# Replacing antibody residues against a GYD domain protein

The target was a GYD domain-containing protein from Chloroflexota, possibly just one domain of it. The binder, an antibody Fv, was modelled against a site on its helices. All structures and outcomes here come from computation, and no affinity was measured.

Target sequence: MTTYISFLSFTEQGIKTIKDLPARIAAGRQAFEGNGGKLLNYHLTLGSQDAVVVYEFPDDETAARMALAQAGIGNLRATAMRAFTEAEIPGILNGMP

Starting antibody: VH: DVQLQESGPSLVKPSQTLSLTCSVTGDSVTSRQWSWIRKFPGNRLEYMGFVDQSGYTGYNPSLKSRISITRDTSKNQYYLDLNSVTTEDTATYYCANDANGYWGQGTLVTVSA VL: DIVLTQSPATLSVTPGNSVSLSCRASQSILFFLHWYQQKSHESPRLLIKYASQSVSGIPSRFSGSGSGTDFTLSINSVETEDFGMYFCQQSVDALPTFGGGTKLEIK

Folding the sequences together gives this model.
């Protein structure tokens, strides 16, 4: 399983219907679970981003497809980052000179 | 493996509250979204509502304030309460995690005097 | 909200032949469309998820296609165990909705 972090920005459509946000999170969690992934954390944020989400999928193609599907609904835009858990850091460093 | 089983009365009188229990085994009631779905005579399916991992509930607008879905983590169960029933509420009631294809066997509830 | 219209309402077929069942959405649901089979006295059985994804334990004669508003469930070489009701379901909204169903019956 590969971990991802996305910064979310709500579109105009998403903001106008923001009271639906808990329902959207529920639907998104179900969609991730149904495609082999898992929504690990959701945080509504103050400042330059509207939310931050941590999630996992078995591979980048699945993560990309699901991110595009969520954006295609029209309520948010996302900037996704592939992330490494704290437990994975030693393995990355093991290859260093 | 996840298994769901509905329990409760098979006959309810009009104006009373229909109360059903879903027992979940093979998973925690707090680890997934769980729903109630009913099938009317004539094969029409209706999604009634759900409770998600955080305890948020979403209800079908046609059921308005008549419906309540709650859960008990210590018993690993979740519940349906449907208030002020009429004969139009006669249906087979299913508990489900439909996104993963987990369904109980269903329980027929008849509303009649 | 989102209405799913299934056609035909009834489909008669001789075992061994292939059939296609239609589900049409009132607005785009991308690929958030699922297919269920339900036989008399049984729970719904998930056949296809997300328009075209296979489900573990489901025979390969079942396949799904489509996106947006028009979706098809195909059953290649129908077997006698396949007769029953078929429902489509959308999950774009937090409260999914179902189509009215197609009855598959022996000709």
């Amino acid at each position: 399983m590969t971990t991802y972090i996305s910064f979310l920005s709500f579109t105009e459509q998403g903001i106008k219907t923001i009271k639906d946000l808990p329902a959207r999170i529920a639907a998104g969690r179900q969609a991730f679970e149904g495609n082999g992934g898992k929504l690990l954390n959701y945080h509504l944020t103050l400042g330059s981003q509207d939310a931050v989400v941590v999630y996992e999928f078995p591979d980048d193609e699945t993560a990309a497809r699901m991110a595009l599907a969520q954006a295609g609904i029209g309520n948010l835009r996302a900037t996704a980052m592939r992330a490494f858990t704290e437990a994975e850091i030693p393995g990355i460093l093991n290859g260093m000179p | 493996d996840v298994q769901l089983q509905e329990s409760g009365p098979s006959l309810v009188k009009p104006s009373q509250t229909l109360s059903l229990t879903c027992s979940v085994t093979g998973d925690s009631v707090t680890s997934r979204q769980w729903s109630w779905i009913r099938k009317f005579p004539g094969n029409r399916l209706e999604y009634m509502g759900f409770v998600d991992q955080s305890g948020y509930t979403g209800y079908n607008p046609s059921l308005k304030s008549r419906i309540s879905i709650t859960r008990d983590t210590s018993k690993n169960q979740y519940y349906l309460d449907l208030n002020s029933v009429t004969t139009e509420d006669t249906a087979t009631y299913y508990c489900a995690n439909d996104a993963n294809g987990y369904w109980g066997q269903g329980t027929l509830v008849t509303v009649s005097a | 909200d989102i209405v799913l219209t299934q056609s035909p309402a009834t489909l008669s077929v001789t075992p061994g032949n292939s059939v296609s069942l239609s589900c049409r959405a009132s607005q785009s649901i991308l690929f958030f469309l699922h297919w269920y089979q339900q036989k008399s006295h049984e729970s719904p059985r998930l056949l296809i998820k997300y328009a075209s994804q296979s489900v573990s334990g489901i025979p390969s004669r079942f396949s799904g296609s489509g996106s947006g508003t028009d979706f098809t469930l195909s059953i290649n070489s129908v077997e006698t165990e396949d007769f029953g009701m078929y429902f489509c379901q959308q999950s774009v909204d937090a409260l999914p909705t179902f189509g009215g169903g197609t009855k598959l019956e022996i000709k």

H: and L: mark the antibody's heavy and light chains, each numbered sequentially, and residues without a prefix belong to the target. At the start, the heavy chain met the stretch from Pro22 to Glu33, while the light chain reached Ala23, Gly34, Asn35, Ala69, Gly72 and Ile73. Each variant was built on and compared with the baseline, the best design up to that point.

## 1. H:Tyr56Asp + L:Lys49Arg + L:Tyr50Gly

Predicted binding was much weaker, so the starting design remained the baseline. H:Tyr56 in CDR-H2 had packed against Pro22 and Ala23, L:Tyr50 in CDR-L2 had covered Gly34 and Asn35, and framework residue L:Lys49 had hydrogen-bonded to the Gly34 backbone. The antibody shifted pose: H:Asp56 grazed Gln30, L:Arg49 lay against Pro58, and the L:Gly50 backbone hydrogen-bonded to Arg65. Removing both rings may have left too little surface to hold the original placement.

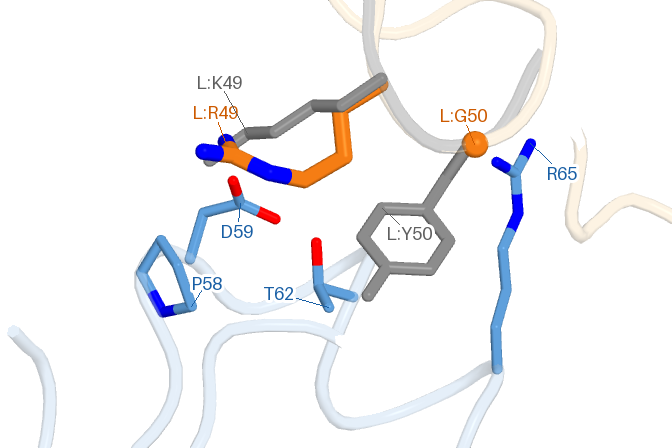
L:Tyr50Gly and L:Lys49Arg near Pro58 and Arg65, with the old binder laid onto the new pose, old side chains gray, new ones orange and target residues blue. Dashes in these pictures mark polar contacts in a single prediction; the text goes by what most predictions agree on, which may be fewer bonds.

## 2. H:Asp52Glu + H:Tyr56Trp + L:Tyr50Val

This variant was predicted to destabilize the complex severely. No reliable pose emerged, leaving its contacts unknown. H:Asp52 in CDR-H2 had formed a salt bridge with Arg29; glutamate kept the charge but lengthened its reach. Tryptophan enlarged one contacting ring and valine removed another, so conserving general chemistry may not have preserved the fit.

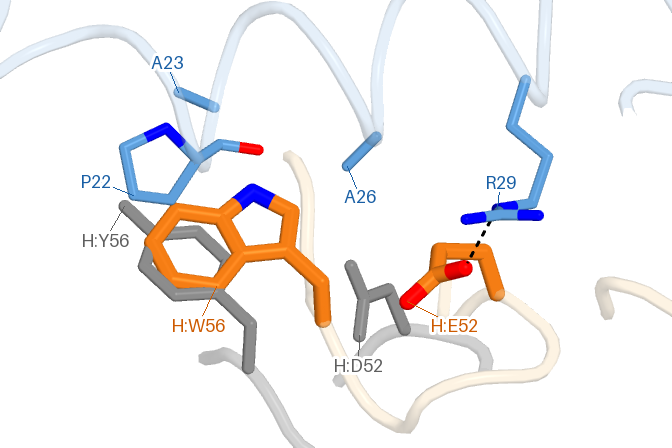
H:Tyr56Trp and H:Asp52Glu with Pro22, Ala23, Ala26 and Arg29.

## 3. H:Asp52Tyr + H:Tyr56Arg + H:Asn100Gln

Predicted affinity was far lower, and the antibody could not be placed with confidence. The replacements removed the acid facing Arg29, introduced a positive charge nearby, and lengthened the CDR-H3 amide that had hydrogen-bonded to Glu33. Charge repulsion was one plausible contributor.

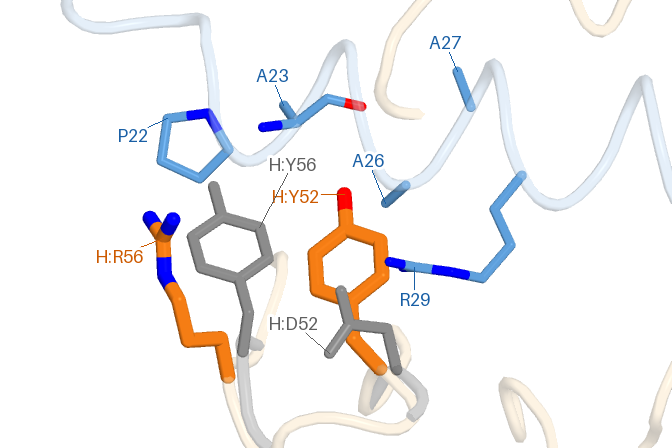
H:Asp52Tyr and H:Tyr56Arg near Pro22, Ala23 and Arg29, with the variant laid onto the earlier design's pose.

## 4. L:Phe31Leu + L:Phe32Tyr + L:Tyr50Arg

These replacements gave much weaker predicted binding and no dependable pose. Both CDR-L1 phenylalanines had rested on Ala69, with L:Phe32 also reaching Ile73. Small residues such as alanine and glycine leave flat patches that rings cover well. Losing the rings at L:31 and L:50 may therefore have mattered, although the three effects could not be separated.

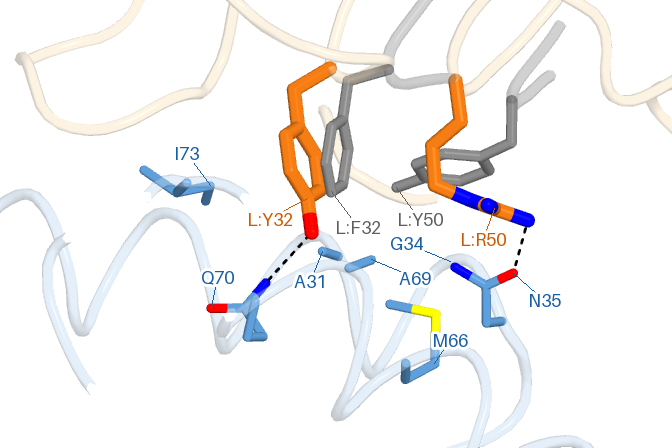
L:Phe32Tyr and L:Tyr50Arg with Gly34, Asn35, Ala69 and Ile73.

## 5. H:Asp52Asn + L:Lys49Arg + L:Val92Ile

Predicted affinity was lower. Neutral H:Asn52 lost the salt bridge to Arg29 and only brushed Ala26. L:Arg49 preserved the hydrogen bond to the Gly34 backbone, and L:Ile92 in CDR-L3 reached Ile73, where valine had made no lasting contact. The missing charge pair was the likeliest cost.

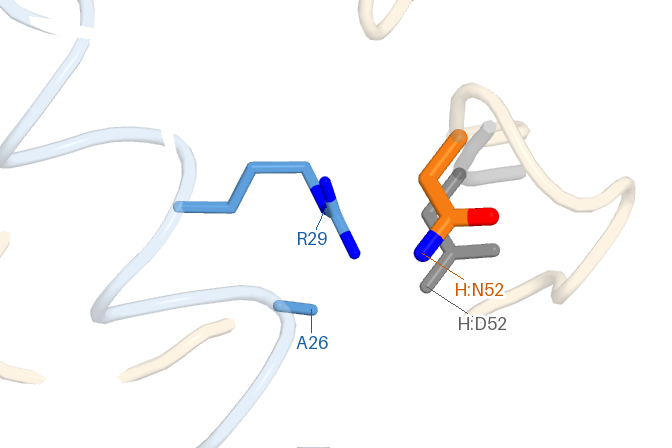
H:Asp52Asn with Ala26 and Arg29.

## 6. H:Gln53Asp + H:Ala99Glu + L:Ala94Phe

The complex was predicted to be strongly destabilized, with no trustworthy pose. H:Gln53 had lain against Arg29, H:Ala99 had skimmed Gln30, and L:Ala94 had packed against Ala23. Enlarging both alanines may have crowded the interface, and glutamate in CDR-H3 may have been repelled by Glu33.

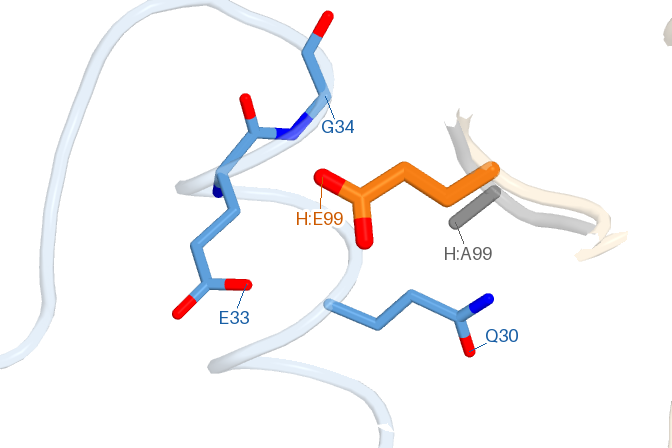
H:Ala99Glu with Gln30, Glu33 and Gly34.

## 7. H:Asn97Thr + H:Asn100Gly

Predicted binding was weaker. H:Asn97 had lightly touched Gln30 and Glu33, while H:Asn100 had both packed against and hydrogen-bonded to Glu33. Neither new residue kept a stable contact, and the bond from L:Lys49 to Gly34 also disappeared. L:Phe31 gained packing against Met66, which apparently did not offset the lost polar contacts.

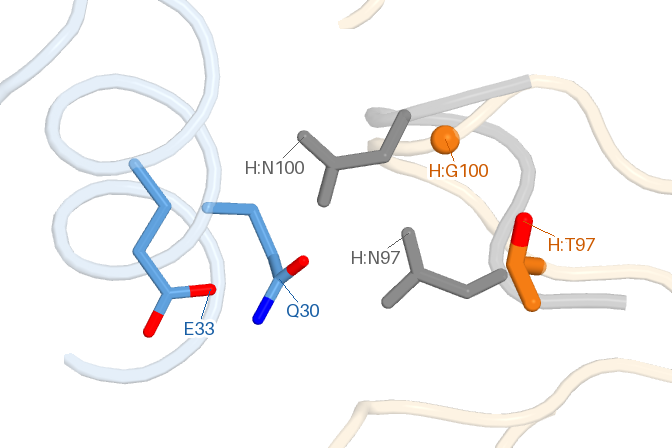
H:Asn100Gly and H:Asn97Thr with Gln30 and Glu33.

## 8. H:Gly58Tyr + L:Pro96Leu

Predicted affinity was higher, and this variant became the baseline. In CDR-H2, H:Tyr58 packed against Ala23, where glycine had offered no stable contact. Position L:96 in CDR-L3 engaged the target neither before nor after. Elsewhere, H:Ala99 gained packing against Glu33, and L:Phe31 against Arg65 and Met66. The added ring offered the most direct explanation, but leucine could have helped by adjusting the loops.

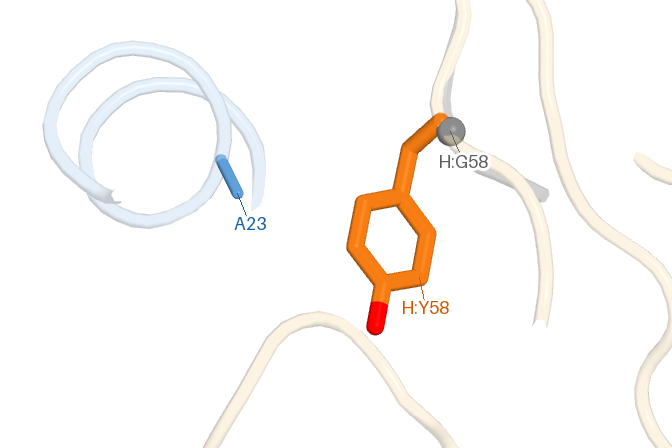
H:Gly58Tyr with Ala23.

## 9. H:Arg32Gly + H:Tyr56Phe + L:Leu30Asn

Against the new baseline, predicted binding was far weaker. Glycine in CDR-H1 removed the salt bridge from H:Arg32 to Glu33. H:Phe56 packed against Pro22, Ala23 and Ala26, but lacked the hydrogen bond that the baseline's tyrosine made to the Ala23 backbone. L:Asn30 traded leucine's packing on Ala69, Gly72 and Ile73 for a hydrogen bond to the Ala69 backbone.

The bridge from H:Asp52 to Arg29 and the packing of H:Ala99 vanished too. Extra contacts from L:Phe32 to Ala31 and Met66 seemed a poor exchange for both charge pairs.

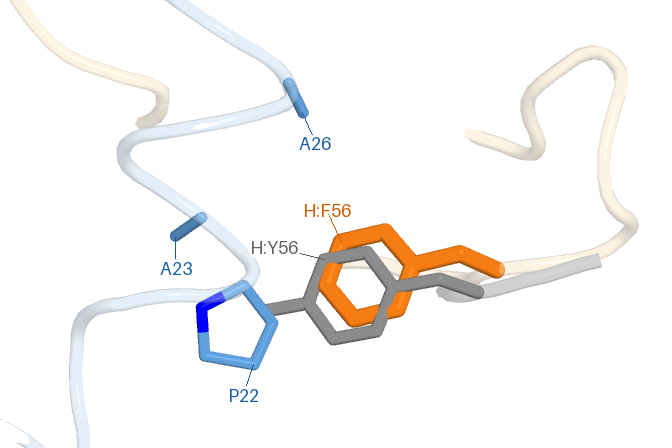
H:Tyr56Phe with Pro22, Ala23 and Ala26.

## 10. L:Ile29Val + L:Val92Ile

Predicted affinity was essentially unchanged, and the baseline stayed. Position L:29 in CDR-L1 made no persistent target contact with either side chain. In this baseline L:Val92 already packed against Ile73, so isoleucine's extra carbon apparently added little.

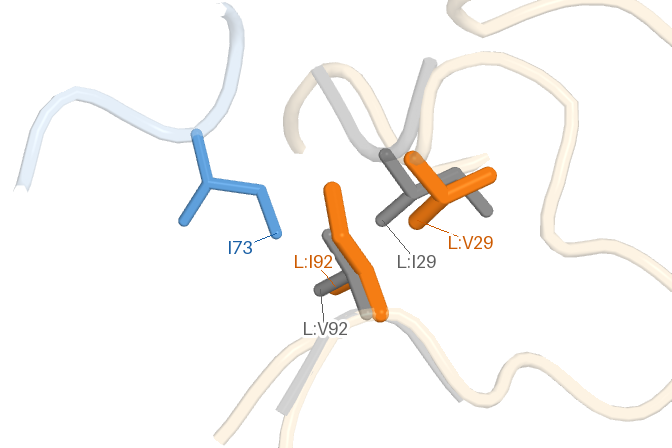
L:Val92Ile and L:Ile29Val with Ile73.

## 11. H:Asp52Asn + H:Asp98Trp + H:Asn100Thr

This combination was predicted to destabilize the complex. H:Asn52 again lost Arg29, H:Trp98 gave up aspartate's marginal contact with Gln30, and H:Thr100 lost the hydrogen bond to Glu33. The H:Arg32 salt bridge and H:Ala99 packing also disappeared. H:Gln53 gained a hydrogen bond to Glu33 and H:Tyr56 reached Ala26, seemingly too little to replace the original polar network.

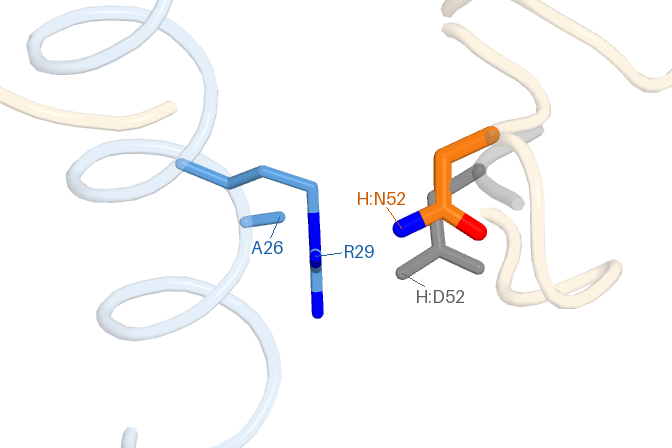
H:Asp52Asn with Ala26 and Arg29.

## 12. H:Ser54Thr + L:Leu30Ile + L:Val92Ile

Predicted binding was stronger, and all three replacements entered the baseline. H:Thr54 in CDR-H2 grazed Arg29, where serine had made no stable contact. L:Ile30 kept leucine's packing on Gly72 and Ile73 but not Ala69, and L:Ile92 still met Ile73. These small changes did not clearly explain the gain. Since L:Val92Ile had appeared neutral in variant 10, the other two replacements, or the combination, may have been responsible.

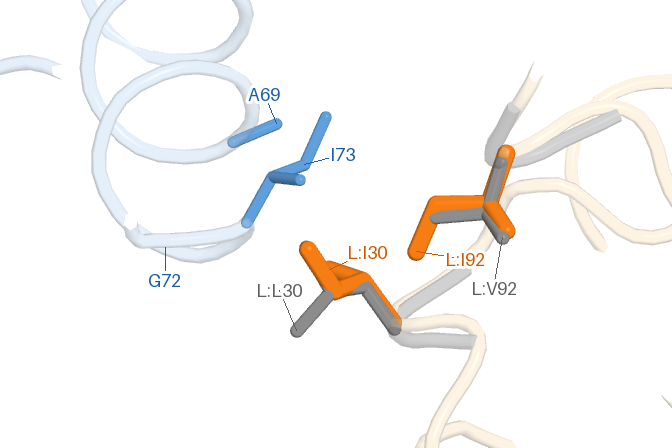
L:Leu30Ile and L:Val92Ile with Ala69, Gly72 and Ile73.

## 13. L:Tyr50Arg + L:Ile92Asn + L:Asp93Glu

Predicted affinity fell far below that of the updated baseline, and the pose was unresolved. The variant removed the ring over Gly34 and Asn35, made the partner of Ile73 polar, and lengthened a CDR-L3 acid that had only skimmed Ala27. Replacing two packing residues with side chains that prefer water was a plausible cause.

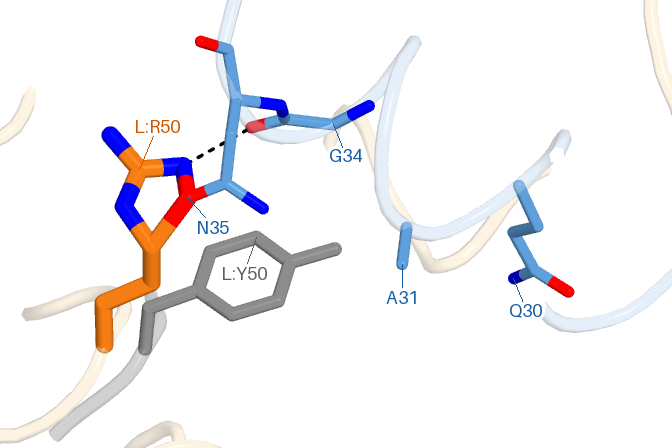
L:Tyr50Arg with Gln30, Ala31, Gly34 and Asn35.

## 14. H:Arg32Lys + H:Tyr56Ile + L:Ile92Leu

Much weaker binding was predicted, without a credible pose. Lysine kept the positive charge opposite Glu33 but lacked arginine's broad hydrogen-bonding group. Isoleucine at H:56 offered neither a ring for Pro22 nor a hydroxyl for the Ala23 backbone, and leucine changed the branching beside Ile73. Any of these might have disturbed the fit.

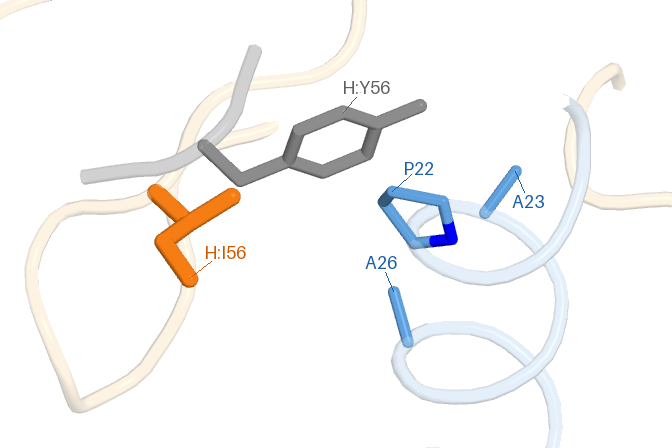
H:Tyr56Ile with Pro22, Ala23 and Ala26.

## 15. H:Asn97Tyr + L:Phe32Tyr

Predicted binding was about the same, so neither replacement was kept. H:Tyr97 hydrogen-bonded to Glu33, which asparagine had only brushed. L:Tyr32 stayed on Ala69 and gained a hydrogen bond to Gln70, but lost the packing against Ile73. Polar groups must shed water to pair up, which may explain why the new bonds brought no net benefit.

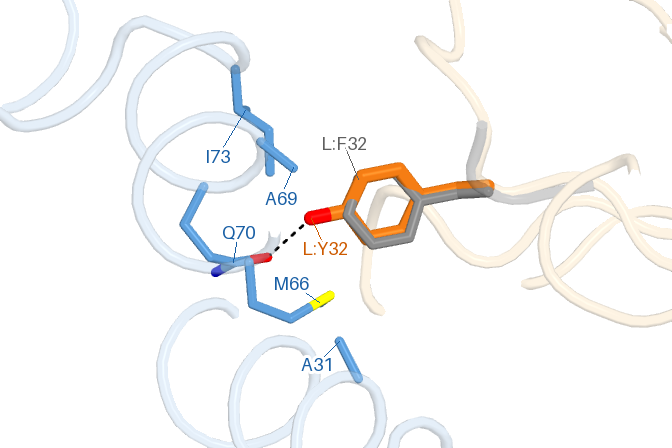
L:Phe32Tyr with Ala69, Gln70 and Ile73.

## 16. H:Gln33Leu + L:Ile30Phe

Predicted affinity was lower. H:Leu33 in CDR-H1 packed against Gln30 as glutamine had, though without a polar tip. L:Phe30 lost the contacts with Gly72 and Ile73 and only grazed Ala69. That loss suggested the rigid ring fitted this spot less well than a branched aliphatic side chain.

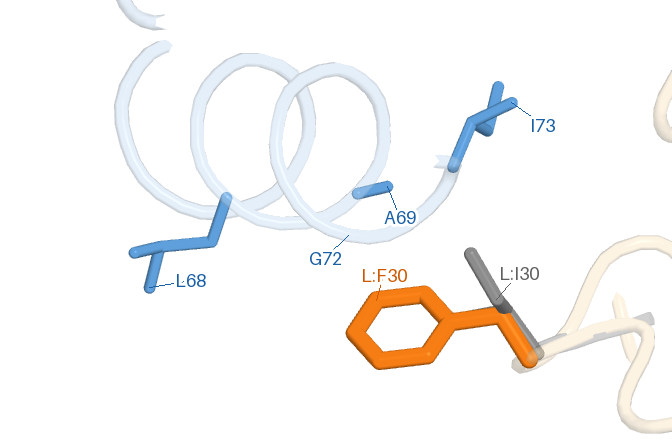
L:Ile30Phe with Ala69, Gly72 and Ile73.

## 17. L:Ser52Thr + L:Ile92Val

Predicted affinity barely moved, leaving the baseline in place. Position L:52 in CDR-L2 had no lasting target contact either way, and valine still packed against Ile73. As in variant 10, valine and isoleucine looked interchangeable at L:92.

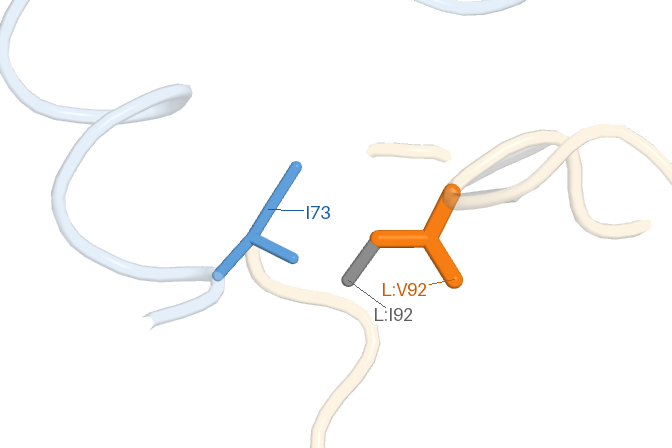
L:Ile92Val with Ile73.

## 18. H:Tyr56Gly + H:Tyr58Pro

This pair was predicted to destabilize the complex greatly and yielded no reliable pose. It removed both tyrosines from the Pro22 and Ala23 patch, along with the hydrogen bond to the Ala23 backbone. Flexible glycine and restrictive proline may also have reshaped CDR-H2.

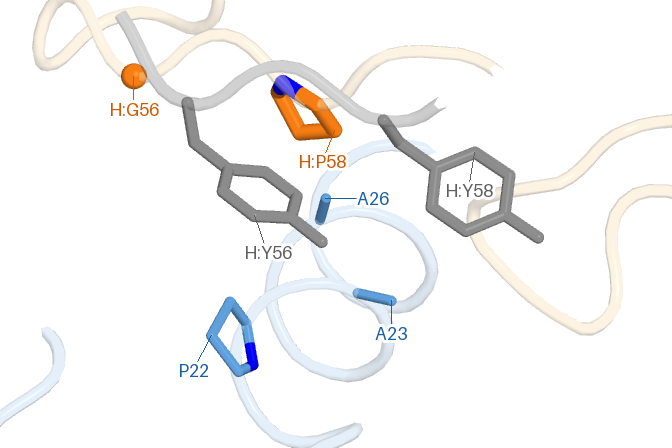
H:Tyr56Gly and H:Tyr58Pro with Pro22, Ala23 and Ala26.

## The best design and what the target favors

Variant 12 was the best design, carrying H:Ser54Thr + H:Gly58Tyr + L:Leu30Ile + L:Val92Ile + L:Pro96Leu. Its predicted binding was much stronger than that of the starting antibody, and its interface was modelled with confidence.

Final antibody: VH: DVQLQESGPSLVKPSQTLSLTCSVTGDSVTSRQWSWIRKFPGNRLEYMGFVDQTGYTYYNPSLKSRISITRDTSKNQYYLDLNSVTTEDTATYYCANDANGYWGQGTLVTVSA VL: DIVLTQSPATLSVTPGNSVSLSCRASQSIIFFLHWYQQKSHESPRLLIKYASQSVSGIPSRFSGSGSGTDFTLSINSVETEDFGMYFCQQSIDALLTFGGGTKLEIK

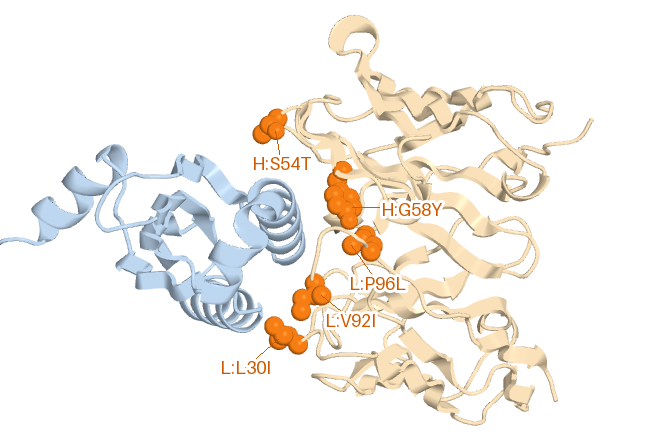
The whole final complex, with the target pale blue, the binder pale orange and side chains that differ from the start as orange spheres.

Because replacements always came in groups, preferences at single positions remain inferences. The predictions favored rings over the target's small residues: H:Tyr56 and H:Tyr58 at the Pro22 and Ala23 patch, L:Tyr50 over Gly34 and Asn35, and L:Phe31 and L:Phe32 around Ala69, where tyrosine at L:32 was also tolerated. Beside Ile73, they favored branched aliphatic side chains, with isoleucine at L:30 and isoleucine or valine at L:92.

The target's charges were best met by H:Asp52 opposite Arg29, and by H:Arg32 and H:Asn100 opposite Glu33. The predictions argued against breaking those pairings, replacing H:Tyr56 or L:Tyr50, or putting polar residues beside Ile73, and more tentatively against a ring at L:30 or bulky side chains at H:99 and L:94.